The binder covers a surface of the RapZ C-terminal domain-containing protein that runs from a strand and its neighbouring loops to a helical stretch bearing a tryptophan. Aromatic and charged side chains lie close together across it.

Target sequence: MAVLFQSFGFKNGIPSDADFIFDVRCLPNPFWVESLRVHTGLEEPVIDFLKDDPAVTEMVSDISAFIEKWLPRFESAQRSYMTIAIGCTGGQHRSVYICKTLGELFTSKLERVQVRHRELHE

The starting design is a 94-residue minibinder: NELLKEIEEIYDKYEELLKKSKSTEETEKVAEQFEQKIDEILKLIYLKFGGNNYGFIYSKDSLNNPEFRELEKKILEVTLKFEDLVDELFRRLH

Structure prediction before any mutation:
């Protein structure tokens, strides 16, 4: 059983092949901070902005709990993988950070985890 | 649709406030206030179309709902327009 975490931007369309889509636009938006706009959710300035925010921490925890609850149901239905899409407006900051963090958390718990950032190059 | 009108009213109000901004700090504050108001609308959309306490999980049935698509499109439209205004203002304040 494999899990794919995919970050995306709503501005470029909602992915049609995801099993679950989480909208994280309710979290603090680094775009409104001038110094953070040039960075992605993989870069320290954005990571530092997001990692200590209680709402962001709670969101990661809640998505993790959701995945752990539903993963056995996919296995029972003989599904080979589960695709989790995480979206924010541009797909550069919040969704990227959350997908990175979820990927790290589940890599130690599952045999196969993939992370893909749809809106990032590289 | 009453939510569609509210989204437009939020955009119009904060566009006006943004145009009066004279500093980077003031611009960031106005933008944060805009986001807070938009978040209130997003919470209502989530409650109507299957949101929960874990953030917002959309099923394929919700994604195919025309009312949901219209509201999501409007939110995205006003957010992108506001981002463009903020980007322009940051440029001018430097």
């Amino acid at each position: 059983m494999a899990v794919l975490f995919q970050s995306f931007g709503f501005k470029n369309g909602i992915p049609s092949d995801a099993d679950f889509i989480f909208d994280v636009r309710c979290l603090p938006n680094p775009f409104w901070v001038e110094s953070l706009r040039v960075h992605t959710g993989l870069e320290e300035p954005v990571i530092d902005f997001l990692k200590d925010d209680p709402a962001v921490t709670e969101m990661v925890s809640d998505i993790s709990a959701f995945i752990e609850k539903w993963l056995p149901r996919f296995e029972s239905a003989q599904r080979s993988y589960m695709t989790i899409a995480i979206g924010c407006t541009g797909g550069q900051h919040r969704s990227v950070y959350i997908c990175k963090t979820l990927g790290e958390l589940f890599t130690s718990k599952l045999e196969r985890v993939q992370v893909r950032h749809r809106e990032l190059h590289e | 649709n009453e939510l569609l009108k509210e989204i437009e009213e939020i955009y119009d109000k904060y566009e006006e406030l943004l145009k009066k901004s004279k500093s980077t700090e003031e611009t960031e504050k106005v933008a944060e206030q805009f986001e807070q108001k938009i978040d209130e609308i997003l919470k209502l959309i989530y409650l109507k179309f299957g949101g929960n306490n874990y953030g917002f999980i959309y099923s394929k049935d919700s994604l195919n709902n025309p009312e949901f698509r219209e509201l999501e499109k409007k939110i995205l439209e006003v957010t992108l327009k506001f981002e463009d205004l903020v980007d322009e203002l940051f440029r001018r304040l430097h």

Its second and fourth helices flank the target's Trp32, while the loop carrying binder residues 54 to 58 follows the strand from target Phe20 to Asp23. All structures and binding effects here, however plausible, are computed predictions and have not been measured.

The first mutant combines E35Q in helix 2 with Y54P in the loop, and the predicted consequence for complex formation is a gain. Binder Glu35 forms a salt bridge with target Arg94 and hydrogen bonds to Trp32 and the Asn29 backbone. Neutral Gln35 gives up the salt bridge, keeps the bond to Trp32 and bonds to the target's Arg25 backbone instead. An amide can donate as well as accept hydrogen bonds, which may suit this site. Pro54 only grazes target Asp62, where the tyrosine rests, but may stiffen the loop. Neither mutation can be credited alone, and both enter the working design.

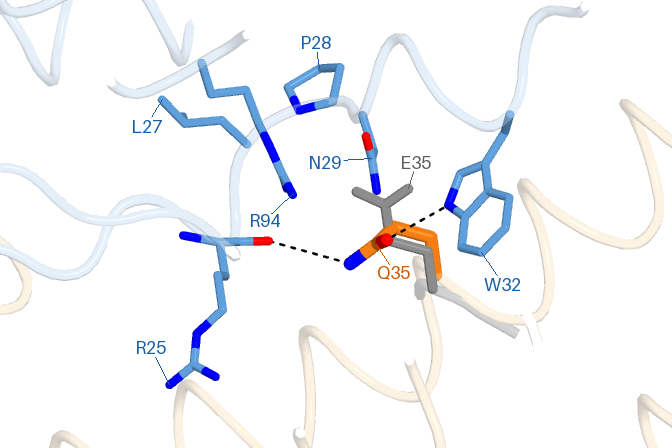
E35Q near target Arg25, Asn29, Trp32 and Arg94, with the old side chain gray, the new one orange and target residues blue. The close-ups each come from a single predicted structure, whose polar contacts are dashed; some don't hold up in repeat predictions, and the text doesn't count them.

On this prediction, Y58M with L76W would leave binding about the same. In the loop, Met58 trades the tyrosine's hydrogen bond to target Asp23 for nonpolar contact with Phe10, Ile14 and Ile21, keeping the backbone bond to Ile21. In helix 4, Trp76 meets target Phe10 and Lys11, as leucine does. Binder Lys60 also gains bonds to the target backbone at Ser16 and Ala18. Gains and losses may cancel, and neither mutation is kept.

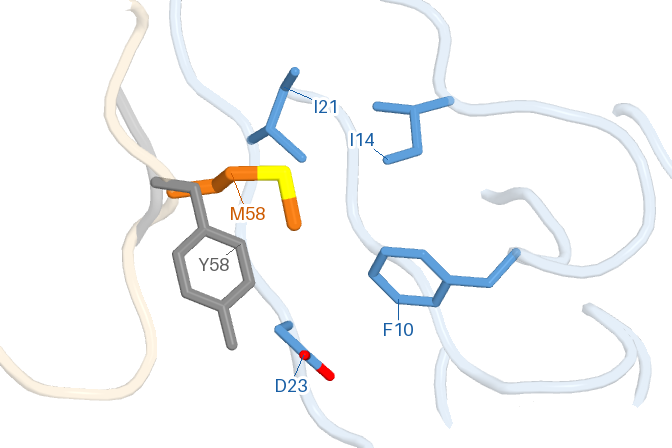
Y58M beside target Phe10, Ile14, Ile21 and Asp23.

Following K60M in helix 3, predicted binding is essentially unaltered. Lys60 only brushes target Ser16 and Ala18 in the working design, and methionine finds no lasting partner. There seems to be little interaction to lose, and lysine stays.

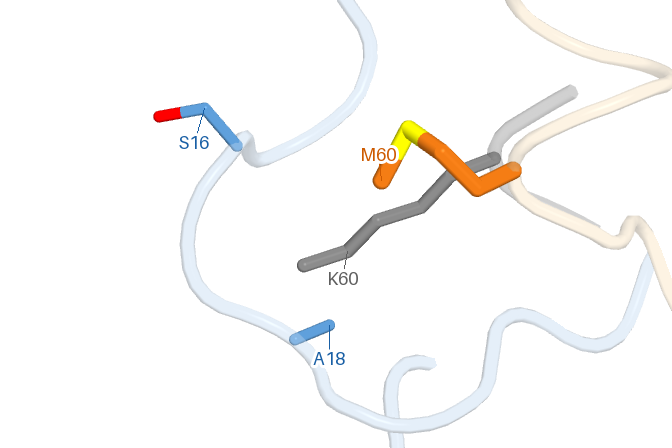
K60M with target Ser16 and Ala18.

For E28P with Q35Y, both in helix 2, the computed consequence is a large loss. Binder Glu28 lies against target Val33 and bonds to the Glu34 backbone, whereas proline merely skims Trp32. Tyr35 still touches that tryptophan but makes none of the glutamine's hydrogen bonds. Binder Thr24 and Phe34 also lose their target contacts. Proline lacks the backbone NH that a helix uses and tyrosine is bulky, so either could displace this helix. The pair is dropped.

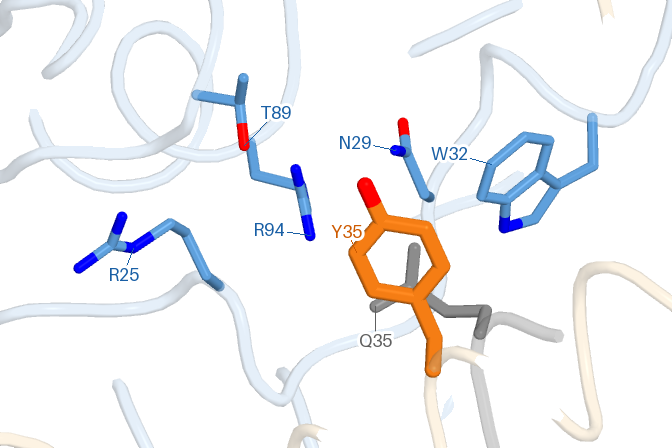
Q35Y among target Arg25, Asn29, Trp32, Thr89 and Arg94.

The loop mutation I57L would, by this model, make binding stronger. Isoleucine sits against target Phe22 and Phe66, and leucine keeps these while reaching Phe20 and Ile21. The two side chains are the same size, so the benefit probably comes from shape: leucine branches farther from the backbone and may fit the aromatic cluster better. Leu57 joins the working design.

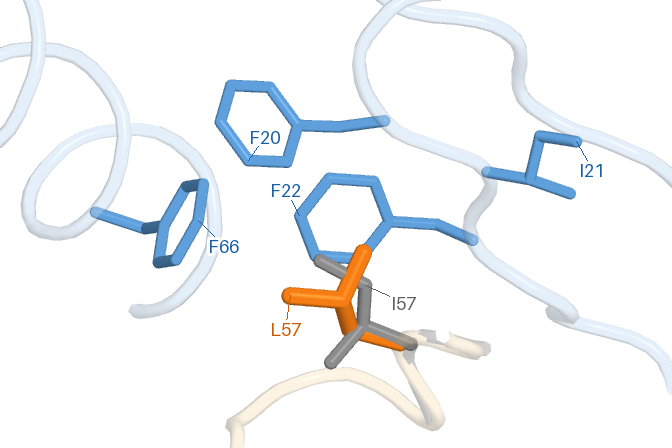
I57L against target Phe20, Ile21, Phe22 and Phe66.

After F90Y in helix 4, modelled binding is much as before. The ring stays against target Glu34 and Arg37, and a hydrogen bond to the Trp32 backbone replaces the phenylalanine's nonpolar contact with that residue. Binder Thr24 and His94 also gain bonds to target Glu34. Such bonds may only repay the cost of displacing water. Phe90 is retained.

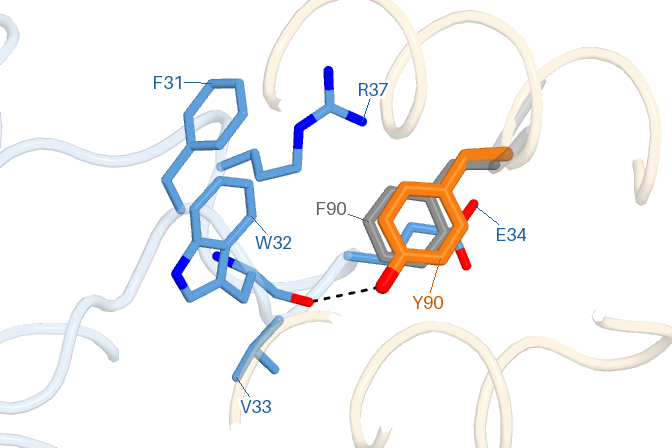
F90Y near target Trp32, Glu34 and Arg37.

F34Y in helix 2 makes no appreciable difference to predicted complex formation. Either ring leans on target Trp32, and the added hydroxyl finds no target partner. Elsewhere, binder Tyr58 loses its bond to target Asp23 without evident cost. The working design keeps Phe34.

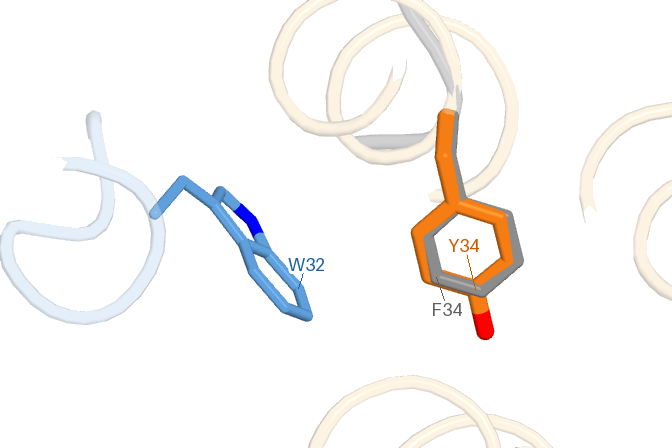
F34Y next to target Trp32.

On this prediction, L42I with D87H would make binding weaker. In helix 2, Ile42 touches target Arg25 just as leucine does. In helix 4, His87 keeps contact with target Arg37, but a hydrogen bond replaces the aspartate's salt bridge. Losing the charge pair is a plausible cause, although isoleucine is also less suited to a helix and this mutant cannot separate the effects. Neither is adopted.

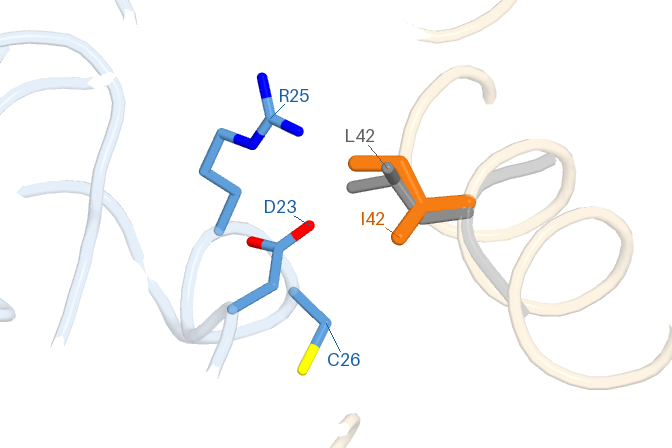
L42I beside target Asp23, Arg25 and Cys26.

Following Y58F with L76I, predicted binding is reduced. Phe58 lacks the hydroxyl that bonds to target Asp23 and settles against Phe10, Ile14 and Ile21, while Ile76 keeps the contacts with target Phe10 and Lys11. Binder Gln35 switches its bond from the target's Arg25 backbone to Asn29. Met58 made the same exchange of partners in a mutant with no net loss, so these contacts do not explain the result. Both mutations are discarded.

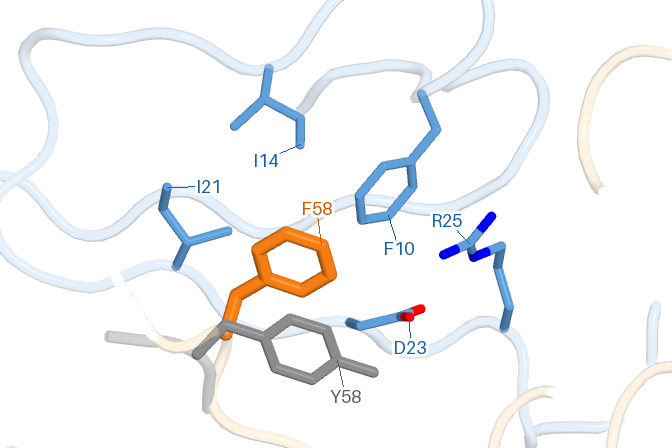
Y58F among target Phe10, Ile14, Ile21, Asp23 and Arg25.

For Y58I on its own, the predicted consequence is a gain. Isoleucine also forgoes the bond to target Asp23, lies against Phe10 and Ile21, and preserves the backbone bond to Ile21. Methionine and phenylalanine reach the same patch, so nonpolar character may be only part of the story. A compact side chain branched near the backbone may favor the extended shape needed to pair with a strand, though those other variants came with mutations at position 76, which blurs the comparison. Ile58 is carried forward.

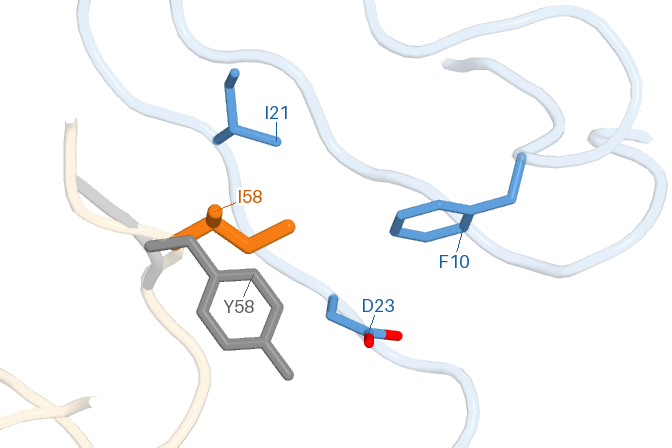
Y58I with target Phe10, Ile21 and Asp23.

F56G in the loop is expected to leave binding about where it is. Glycine gives up the ring's contacts with target Asp23, Cys26 and Met59, yet the backbone hydrogen bond to Asp23 survives, and binder Pro54 gains contact with target Phe22. This suggests that the main chain matters more here than the side chain. Phe56 remains in the working design.

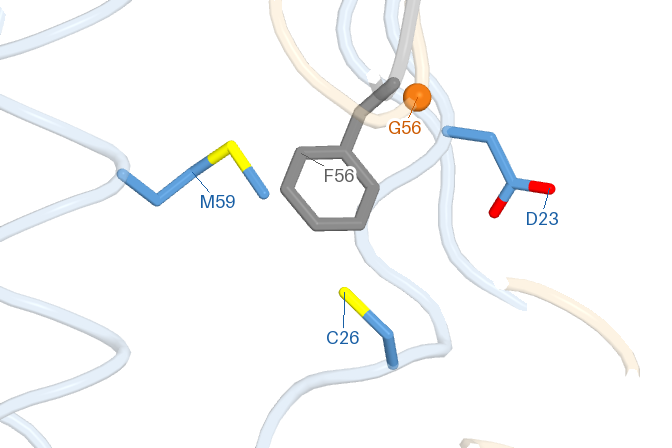
F56G near target Asp23, Cys26 and Met59.

With A31G and E40A, both in helix 2, computed binding is largely unaltered. Gly31 replaces the alanine methyl's contact with target Trp32 by a backbone hydrogen bond to the same residue, perhaps an even trade. Position 40 has no lasting target contact as either glutamate or alanine. Neither mutation is taken up.

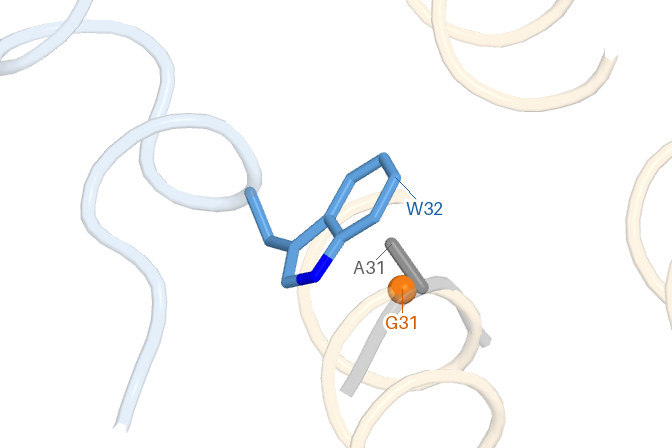
A31G next to target Trp32.

Pairing L57Q with F82M brings no clear change in predicted complex formation. In the loop, Gln57 stays against target Phe22 and Phe66 but loses Phe20. In helix 4, Met82 takes over the ring's contact with target Trp32. Given the earlier preference for leucine, tolerance of a polar residue at 57 is surprising, and the contacts do not account for it. Leu57 and Phe82 stay.

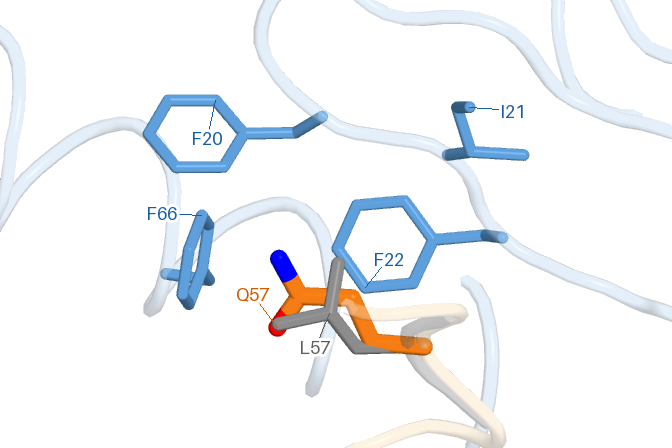
L57Q against target Phe20, Ile21, Phe22 and Phe66.

On this prediction, E83M in helix 4 would make binding little different. Glutamate already lies along target Phe31 and Trp32, and methionine does the same while reaching Thr89. Binder Leu42 meanwhile loses touch with target Cys26. A long, flexible side chain seems to serve with or without charge, and Glu83 is kept.

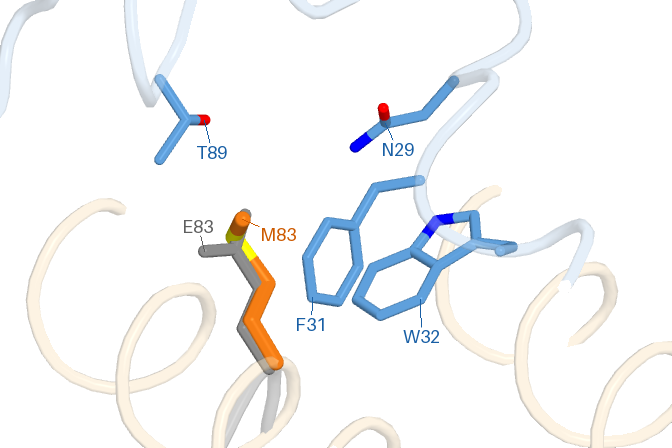
E83M among target Asn29, Phe31, Trp32 and Thr89.

Following A31H in helix 2, predicted binding is reduced. Histidine touches target Phe31 as well as Trp32, and binder Glu32 also comes against the tryptophan. However, binder Phe34, Leu42 and Thr79 lose their contacts with target Trp32, Cys26 and Thr89, respectively. Since glycine was tolerated here, the likely problem is bulk, with the ring wedging the surfaces apart. Ala31 stays.

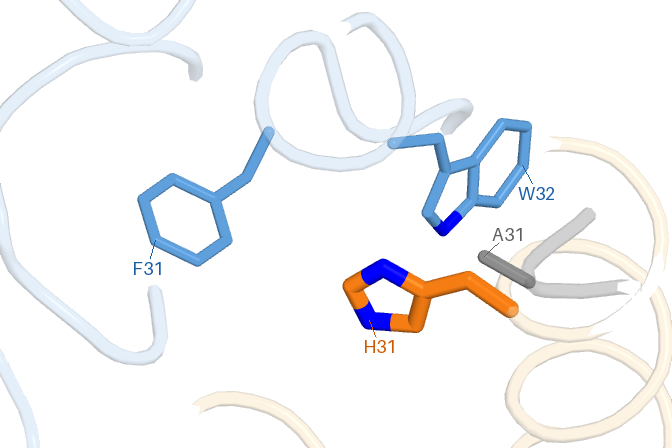
A31H beside target Phe31 and Trp32.

For T24I in helix 2, the modelled consequence is no real difference. Threonine and isoleucine both rest against target Glu34, and a charged neighbour probably offers little reward for extra nonpolar surface. The working design keeps Thr24.

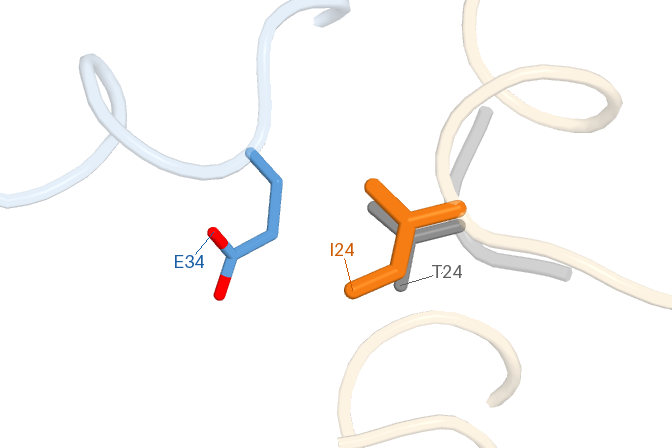
T24I next to target Glu34.

The best design overall carries E35Q, Y54P, I57L and Y58I. It is predicted to bind far better than the starting design, and its interface is modelled with confidence.

Final sequence: NELLKEIEEIYDKYEELLKKSKSTEETEKVAEQFQQKIDEILKLIYLKFGGNNPGFLISKDSLNNPEFRELEKKILEVTLKFEDLVDELFRRLH

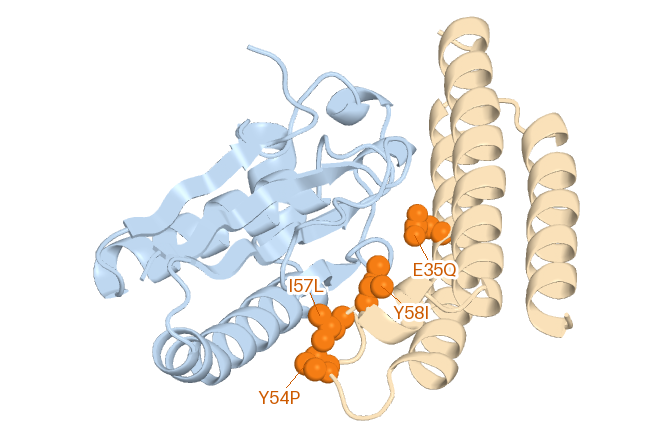
The whole final complex, with the target pale blue, the binder pale orange and the side chains that differ from the start as orange spheres.

The predictions favor a binder that holds two parts of this target. Along the strand, they favor backbone hydrogen bonds from binder positions 56 and 58 to target Asp23 and Ile21. The ring at 56 appears dispensable, but the next two side chains respond to shape. Leucine is preferred over isoleucine at 57, facing target Phe20, Phe22 and Phe66, and isoleucine over tyrosine at 58, facing target Phe10 and Ile21. Proline at 54 and glutamine at 35 are favored as a pair.

Around target Trp32, the predictions favor a small residue at binder position 31, a hydrogen-bonding amide at 35, and nonpolar or aromatic side chains at 34, 82, 86 and 90. Glu28 against the target's Glu34 backbone and Asp87 opposite target Arg37 look worth keeping, though each was changed only alongside another residue. The things to avoid are bulk at 31 and the combinations of Pro28 with Tyr35, Ile42 with His87, and Phe58 with Ile76. Extra hydroxyls at 34 or 90, and more nonpolar side chains at 24, 60 or 83, bring no predicted benefit.